# Fitting a nanobody to a GIY-YIG domain

A leucine on a β-strand lies at the middle of this site, surrounded by other hydrophobic side chains and a rim of charged ones. It belongs to the target, a GIY-YIG domain-containing protein from Bacillota. The binder is a 117-residue nanobody. All structures and binding outcomes here are predicted by computation, not measured.

Target sequence: MATKAYMYVLSCADGSLYTGYTTDLDKRIKTHNSGKGAKYTRARLPVTLLYYEEFPDKAAAMSAESRFKRRKRQQKLDYISRQDPKKSSS

Starting nanobody: EVQLVESGGGLVQTGGSLRLSCTASGSISSFLSMGWYRQVPGTQYELVAGILSNGYTFYEDSVKGRFTISRDNAKNTLYLQMNSLKPEDTGMYYCAGVSRSEPRISWGQGTQVTVSS

Here is the predicted structure of the unmutated complex.
Amino acid sequence: MATKAYMYVLSCADGSLYTGYTTDLDKRIKTHNSGKGAKYTRARLPVTLLYYEEFPDKAAAMSAESRFKRRKRQQKLDYISRQDPKKSSS
Amino acid sequence: EVQLVESGGGLVQTGGSLRLSCTASGSISSFLSMGWYRQVPGTQYELVAGILSNGYTFYEDSVKGRFTISRDNAKNTLYLQMNSLKPEDTGMYYCAGVSRSEPRISWGQGTQVTVSS
């Protein structure tokens, strides 16, 4: 059976966004915050989970990650906000 | 901008419990992510627990099963229930959030938790 995978977005201490993929969100967040995740996030700790999407496999999550990384910052934030049914304005 | 104010810290003995509260001045439903961090001075901030607007929760391994994060949108309050406290839980606890209108992590002032042996 295929293991579920996630495209995820972290918010870094300086307000920058980091996009990645994983099969285990909790473990990946801890890896980033321990300084063992990525050079980008290691320089901008602490980080927190901002958003994730679930996919049926790693390939789909990696494809989503690649497409999301190319968006500009405001486009990323706008996209995330539209996916969140609990936002205050809608 | 929504301001965050923590309360509920204090001195407690090993095995005890505390409930931390974080009150927002505006609507916490505008936060995409909220959470609690802790720090002993001179060390890195440690993410303790977080909660997304869709209800997904995540925890540091050392607190799993002992701490529970929750939020009450009607009261504009984020909670951290801390049970079975240990001396290593001692530190300054910070409420934090990321809103869609303010994408930097917004921090509270912190509340001290001290667990005596």
């Amino acid at each position: 059976m295929a293991t579920k995978a996630y495209m995820y977005v972290l918010s870094c201490a300086d307000g920058s966004l980091y996009t990645g993929y994983t099969t285990d969100l909790d473990k990946r967040i801890k890896t980033h915050n321990s300084g063992k995740g990525a050079k980008y996030t290691r320089a901008r700790l602490p980080v927190t989970l901002l958003y994730y999407e679930e996919f049926p496999d790693k390939a789909a999550a990696m494809s989503a990650e690649s497409r999301f990384k190319r968006r500009k910052r405001q486009q990323k934030l706008d996209y995330i906000s539209r996916q969140d049914p609990k936002k205050s304005s809608s | 901008e929504v301001q965050l104010v923590e309360s509920g810290g204090g001195l407690v003995q090993t095995g005890g419990s505390l409930r931390l509260s974080c009150t927002a001045s505006g609507s916490i439903s505008s936060f995409l992510s909220m959470g609690w961090y802790r720090q002993v001075p001179g060390t890195q901030y440690e993410l303790v627990a977080g909660i997304l607007s869709n209800g997904y929760t995540f925890y540091e391994d050392s607190v799993k099963g002992r701490f529970t994060i929750s939020r009450d949108n009607a009261k504009n309050t984020l909670y951290l229930q801390m049970n079975s406290l240990k001396p290593e839980d001692t530190g300054m606890y910070y409420c934090a959030g990321v809103s869609r209108s303010e994408p930097r992590i917004s921090w509270g002032q912190g509340t001290q938790v001290t667990v005596s042996s």

Numbering is sequential along each chain, not by an antibody scheme. The central leucine is target Leu49, which the starting binder covers, along with Leu50, using CDR1 and CDR2. CDR3 reaches toward target Ser11. Every change is made in the binder, and each mutant is compared with its parent, the best design so far.

## S53Y/Y56S

In CDR2, Ser53 hydrogen-bonds to target Asp84, while Tyr56 rests against target Leu25, Leu49 and Tyr52 and hydrogen-bonds to Asp26. Judged against the parent, the pair confers greatly diminished predicted binding. No reliable complex emerges. Losing the ring at 56 is a plausible cause, though added bulk at 53 may contribute.

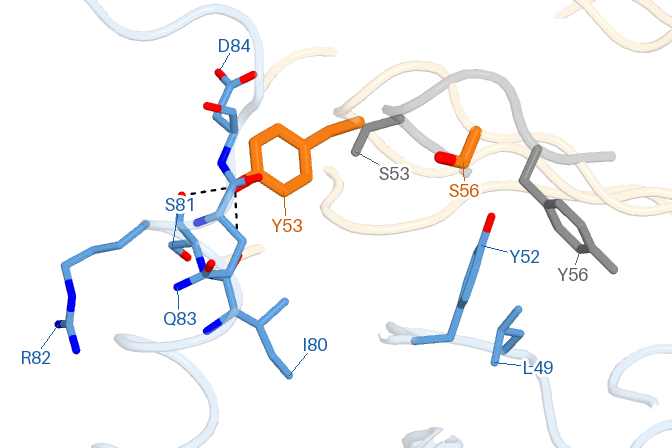
S53Y/Y56S near target Leu49, Tyr52 and Asp84, with old side chains gray, new ones orange and target residues blue. In every panel, a dashed line is a polar contact in that particular model; the text goes by what most predictions agree on, which may be fewer bonds.

## S27E/S53N/V98D

Ser27 in CDR1 has no steady partner, Ser53 bonds to target Asp84, and Val98 in CDR3 lies against target Ser11 and Leu50. According to the structural model, these changes increase binding, and the mutant becomes the parent. Glu27 remains free, Asn53 keeps the bond and adds packing, and Asp98 hydrogen-bonds to Ser11. Nearby, binder Asn54 gains a bond to target Tyr52. Better polar pairing may explain the gain, but no single change can be credited.

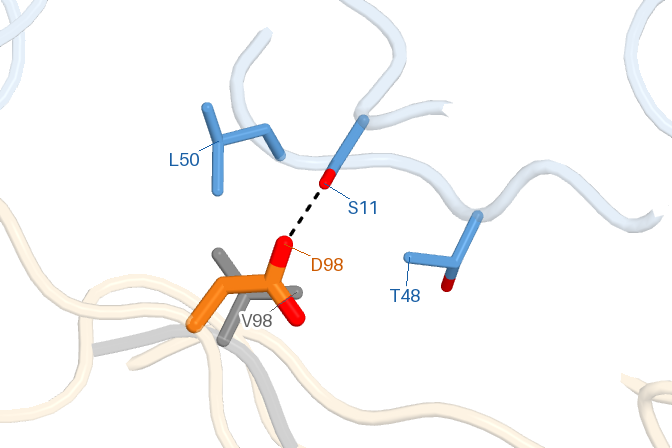
V98D beside target Ser11, Thr48 and Leu50.

## L32A/L52F

Leu32 in CDR1 contacts target Leu50, Ile80 and Ser81; Leu52 in CDR2 covers target Leu49, Leu50 and Tyr52. With both replaced, the binder is predicted to grip far worse, and its placement is uncertain. Alanine may leave a hydrophobic gap, or phenylalanine may crowd the center.

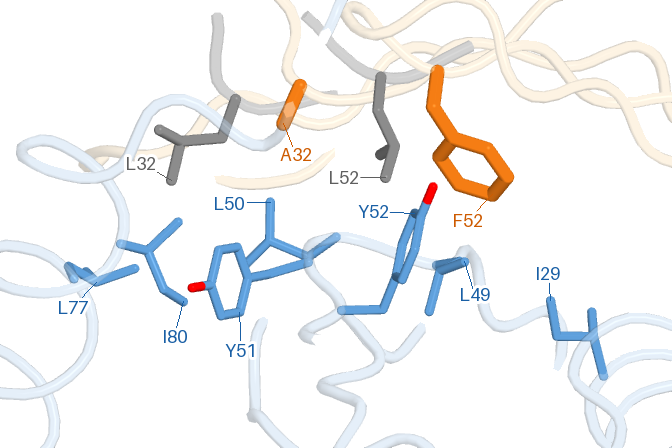
L32A/L52F among target Leu49, Leu50, Tyr52 and Ile80.

## Y56D/S99E

Tyr56 bonds to target Asp26 and covers the adjacent hydrophobic patch, whereas Ser99 in CDR3 only grazes target Leu77. The changes appear highly detrimental to modelled binding, leaving no dependable pose. Asp56 would remove the ring and bring negative charge toward Asp26, a likely penalty.

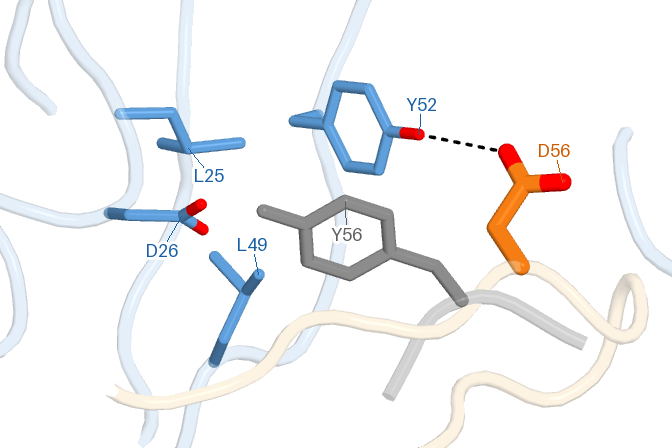
Y56D near target Leu25, Asp26, Leu49 and Tyr52.

## N53S/Y56F/D98V

Asn53, Tyr56 and Asp98 hydrogen-bond to target Asp84, Asp26 and Ser11, respectively. Against the parent, this mutant shows diminished predicted binding. Ser53 retains its bond, but Phe56 and Val98 offer packing alone. The lost bonds may matter, although keeping a ring at 56 accompanies a smaller decline than the serine and aspartate mutants suffer.

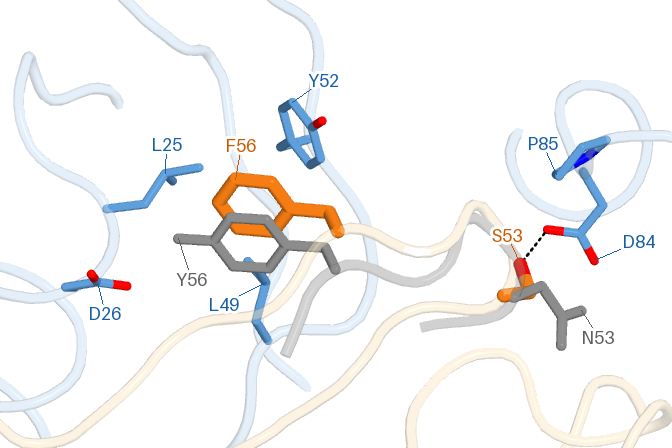
N53S/Y56F beside target Asp26, Tyr52 and Asp84.

## L52V/N53A

Leu52 spans target Leu49, Leu50 and Tyr52, and Asn53 bonds to target Asp84. In the model, the pair decreases binding sharply. Val52 reaches only Leu49, while Ala53 loses Asp84 and just brushes target Lys86. Both side chains seem too short for their partners.

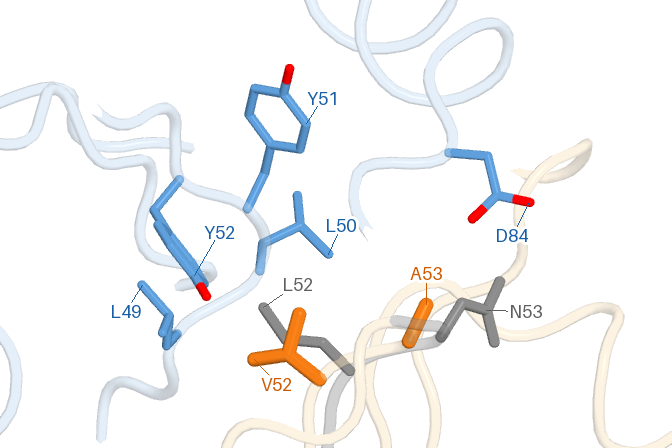
L52V/N53A near target Leu49, Leu50, Tyr52 and Asp84.

## L52D/F58N/R104D

Leu52 and Phe58 in CDR2 share target Leu49, with Phe58 also touching Ile29. Arg104 in CDR3 bonds to target Ser11 and the Gly15 backbone, close to the like-charged Arg73. This mutant is expected to grip much worse and has no convincing pose. Any relief of repulsion is probably outweighed by placing polar groups over hydrophobic ones.

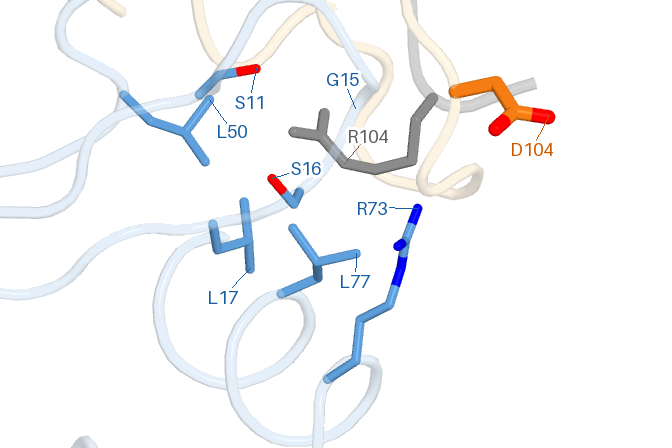
R104D, laid onto the parent's pose, near target Ser11, Gly15 and Arg73.

## S29A

Ser29 in CDR1 makes glancing contact with target Lys87. The change appears inconsequential for predicted binding, and the parent is retained. Ala29 has no steady partner, suggesting that this hydroxyl contributes little.

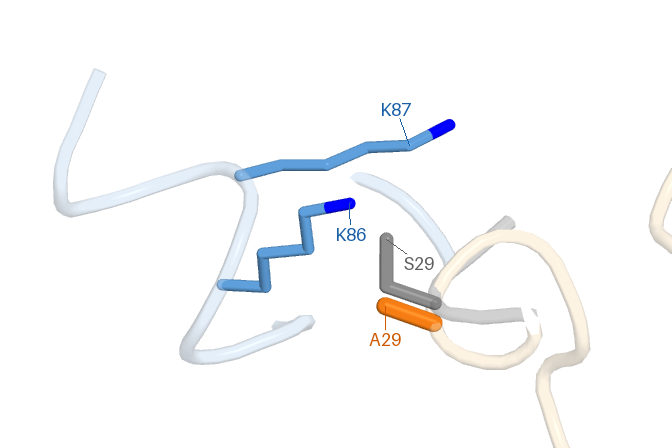
S29A near target Lys86 and Lys87.

## I105R

Ile105 in CDR3 skims target Ser11, Cys12, Ala13 and Gly15. Judged against the parent, arginine confers improved predicted binding and is carried forward. Arg105 hydrogen-bonds to the backbone of target Ser11 and Pro46, while binder Arg104 gives up its bonds and Glu102 its salt bridge to target Arg73. A long side chain tipped with hydrogen-bond donors probably suits these backbone carbonyls, which isoleucine cannot satisfy.

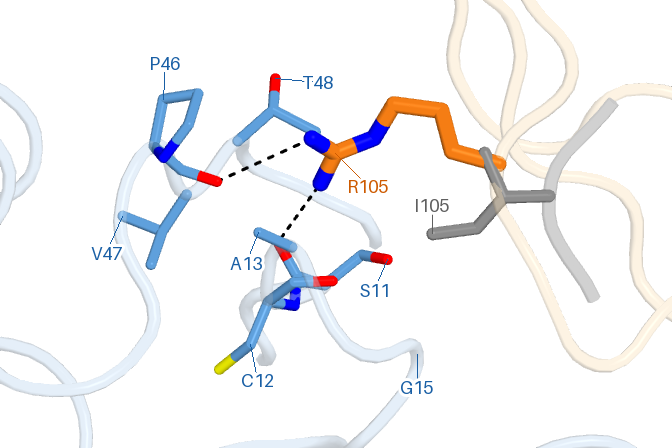
I105R beside target Ser11, Cys12 and Pro46.

## S33A/D98S/E102D

Ser33 in CDR1 bonds to the backbone of target Leu49, Asp98 bonds to target Ser11, and Glu102 in CDR3 now hardly meets target Arg73. According to the model, the changes greatly decrease binding. Ala33 keeps only packing on target Leu50, Ser98 makes faint contacts, and Asp102 has no stable partner. The missing bonds at 33 and 98 are the likeliest explanation.

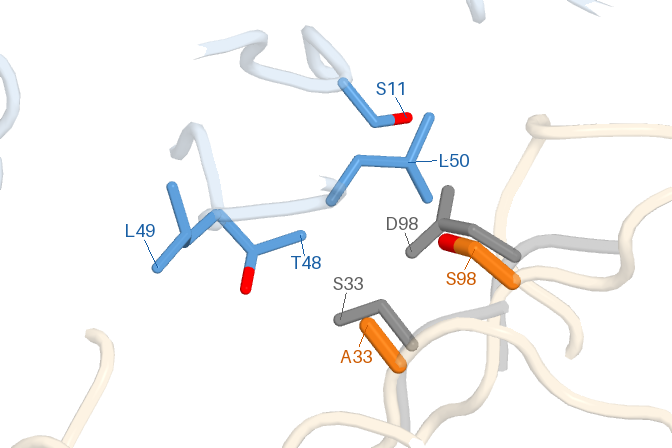
S33A/D98S near target Ser11, Leu49 and Leu50.

## D98Y

Asp98 both touches and hydrogen-bonds to target Ser11. With tyrosine here, the binder is predicted to grip far worse. Tyr98 lies against Ser11 and Leu50 but forms no bond. Because this change stands alone, it suggests that a bulky ring cannot substitute for a compact hydrogen-bond acceptor.

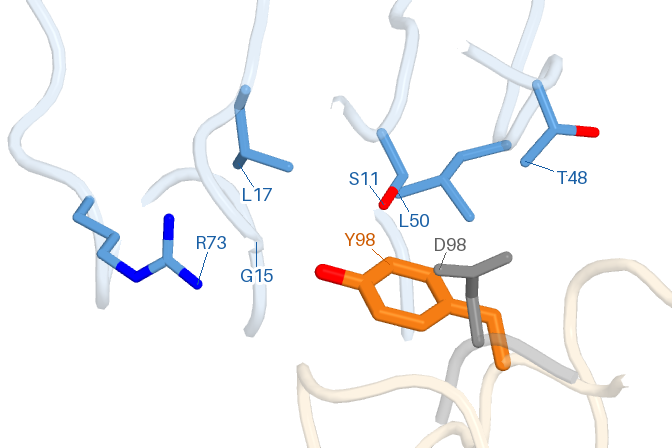
D98Y beside target Ser11 and Leu50.

## S29E/F58Y

Ser29 now rests on target Lys86, and Phe58 on target Ile29 and Leu49. The pair appears strongly detrimental to computed binding. Glu29 finds no steady partner, yet Tyr58 keeps its packing and adds bonds to target Thr48 and the Leu49 backbone. These contacts do not readily explain the decline.

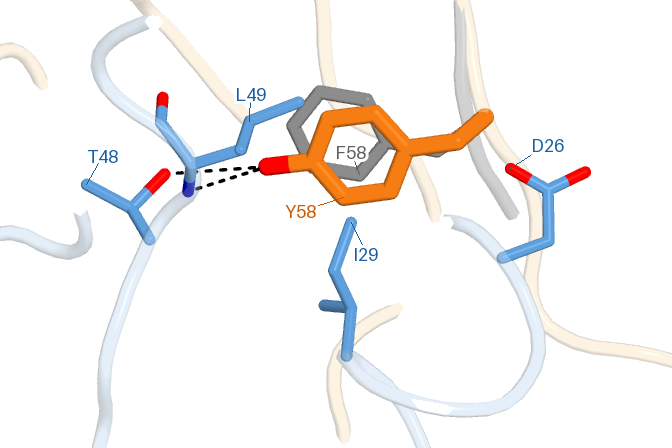
F58Y near target Ile29, Thr48 and Leu49.

## L52A/D98L/R105W

Leu52 covers the target's central leucines, Asp98 bonds to target Ser11, and Arg105 to the target backbone. Relative to the parent, predicted binding is greatly diminished, with no trustworthy pose. The mutant trims central packing and replaces polar anchors with hydrophobic bulk; either could be responsible.

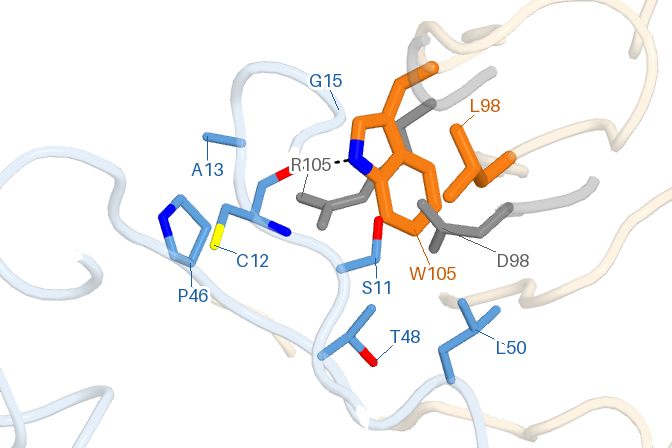
D98L/R105W near target Ser11, Pro46 and Leu50.

## N53Y/Y56N/F58Y

Asn53 bonds to target Asp84, while Tyr56 and Phe58 both lean on target Leu49. The model indicates a steep decrease in binding and cannot place the binder with confidence. Loss of the ring at 56 is again a suspect, but the other two changes also occur in poorly performing mutants.

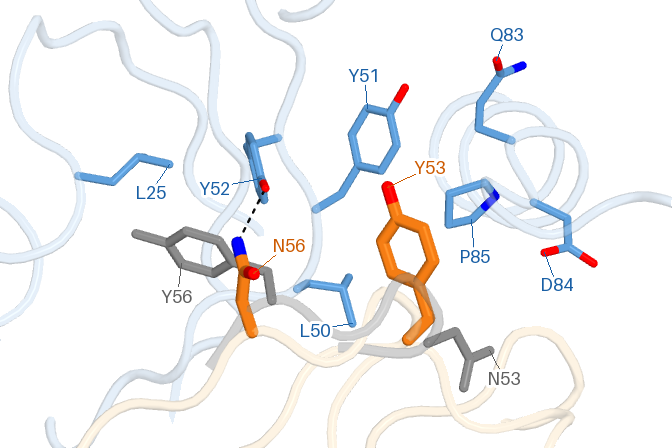
N53Y/Y56N near target Leu25, Tyr52 and Asp84.

## N53R/P103A

Asn53 bonds to target Asp84, and Pro103 in CDR3 lightly touches target Asp14, Gly15 and Arg73. With these changes, the binder is predicted to grip better and becomes the parent. Arg53 packs against Asp84, and the Ala103 backbone bonds to Arg73. Arginine may complement the acidic residue, although no salt bridge appears, and alanine may let the loop settle. Their contributions cannot be separated.

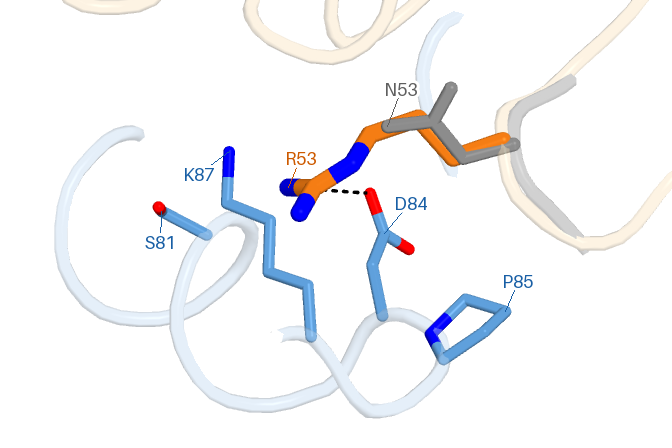
N53R beside target Asp84 and Pro85.

## S33Y

Ser33 bonds to the backbone of target Leu49 and nestles against Leu50. Tyrosine appears severely detrimental to predicted binding, and no credible pose remains. A small hydroxyl can approach the strand closely, whereas a large ring probably cannot fit.

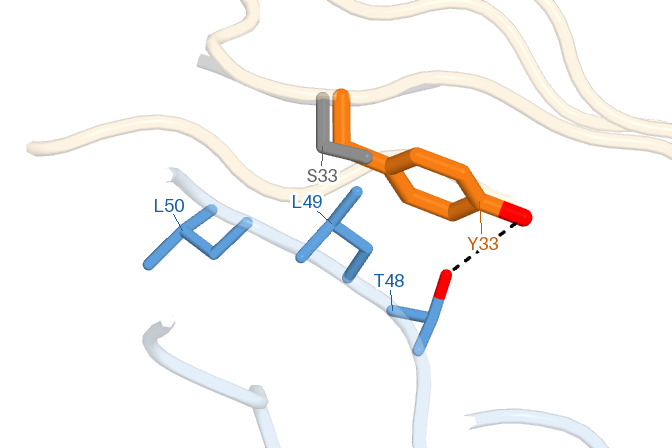
S33Y near target Thr48, Leu49 and Leu50.

## Y56G/R105F

Tyr56 covers target Leu25, Leu49 and Tyr52, while Arg105 now bonds to the backbone of target Ser11, Cys12 and Pro46. Judged against the parent, the pair confers much weaker predicted binding, without a settled pose. Glycine offers no side chain for packing, and phenylalanine no side-chain donors, so both anchors are presumably lost.

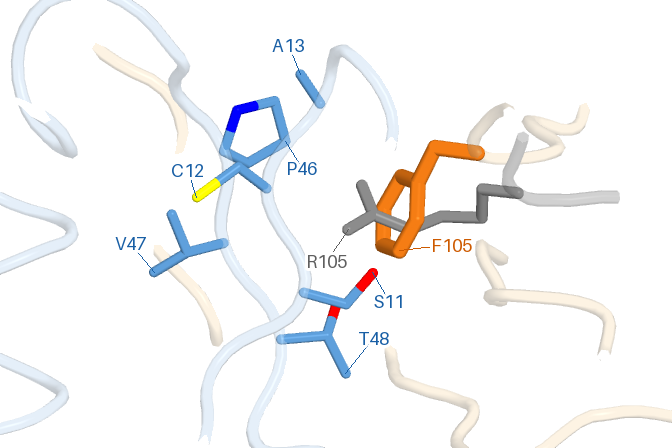
R105F near target Ser11, Cys12 and Pro46.

## S33P/R53F/R105E

Ser33 and Arg105 bond to the target backbone, and Arg53 lies against target Asp84. In the model, these changes decrease binding drastically and leave the complex undefined. Proline lacks the hydroxyl, phenylalanine is a poor match for an acid, and glutamate cannot donate to carbonyls; any could contribute.

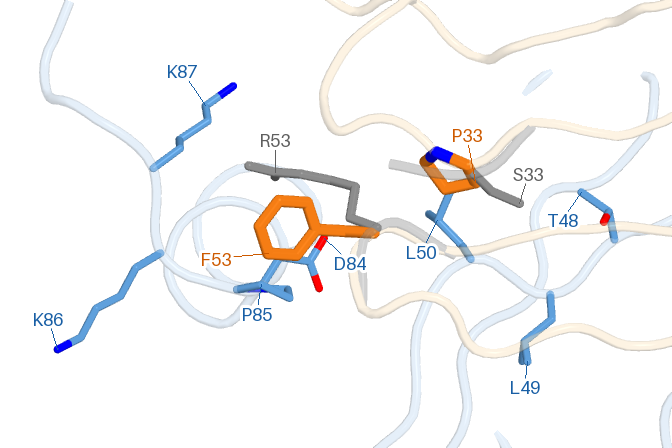
S33P/R53F, laid onto the parent's pose, near target Leu49, Leu50 and Asp84.

## L52M/F58M/A103P

Leu52 and Phe58 pack around target Leu49, and the Ala103 backbone bonds to target Arg73. This mutant is predicted to grip worse. Both methionines preserve the packing, Met52 also reaches target Tyr51, and Pro103 keeps the bond, but framework Lys64 loses its salt bridge to target Asp26. That loss, or the greater flexibility of methionine, may account for the decline.

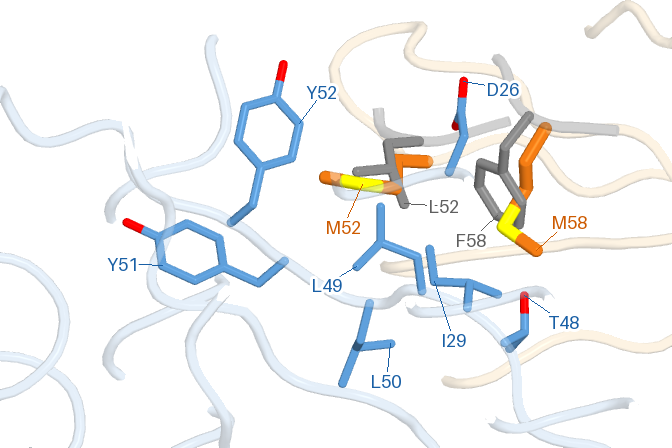
L52M/F58M near target Ile29, Leu49, Leu50 and Tyr52.

## The resulting design

The best design is the N53R/P103A mutant, which differs from the start by S27E/S53R/V98D/P103A/I105R. Its predicted binding is far better than that of the starting nanobody, and its interface is modelled with confidence.

Final sequence: EVQLVESGGGLVQTGGSLRLSCTASGEISSFLSMGWYRQVPGTQYELVAGILRNGYTFYEDSVKGRFTISRDNAKNTLYLQMNSLKPEDTGMYYCAGDSRSEARRSWGQGTQVTVSS

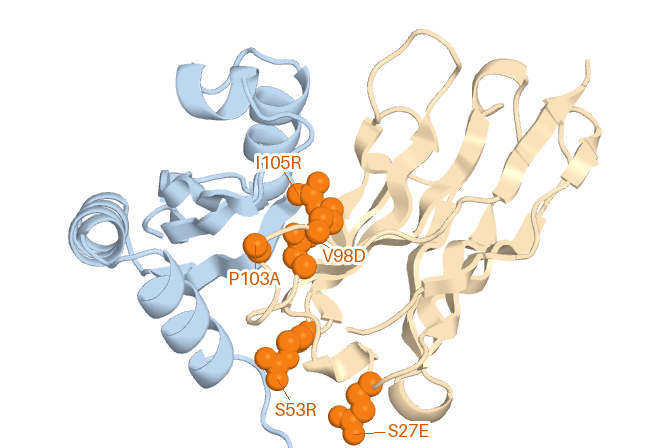
The final complex, with the target pale blue, the binder pale orange and side chains that differ from the start as orange spheres.

## What this target wants from a binder

The predictions favor well-fitted hydrophobic cover over target Leu49, Leu50 and their neighbors, supplied by binder Leu32, Leu52, Tyr56 and Phe58. Every mutant altering these positions fares worse, though always with several changes at once.

Around this core, they favor precise polar partners: small Ser33 for the target Leu49 backbone, compact Asp98 for target Ser11, and long Arg105 for the backbone of target Ser11, Cys12 and Pro46. Single changes give the clearest support at these three positions. Arg53 beside target Asp84 and Ala103 are favored as a pair, and framework Asp61 and Lys64 form salt bridges with target Lys30 and Asp26.

The predictions argue against bulky rings at 33 and 98, shortened or polar replacements in the hydrophobic core, and removal of the donors at 105. Extra contacts alone do not ensure better predicted binding, as the mutants carrying Tyr58 and Met52 show.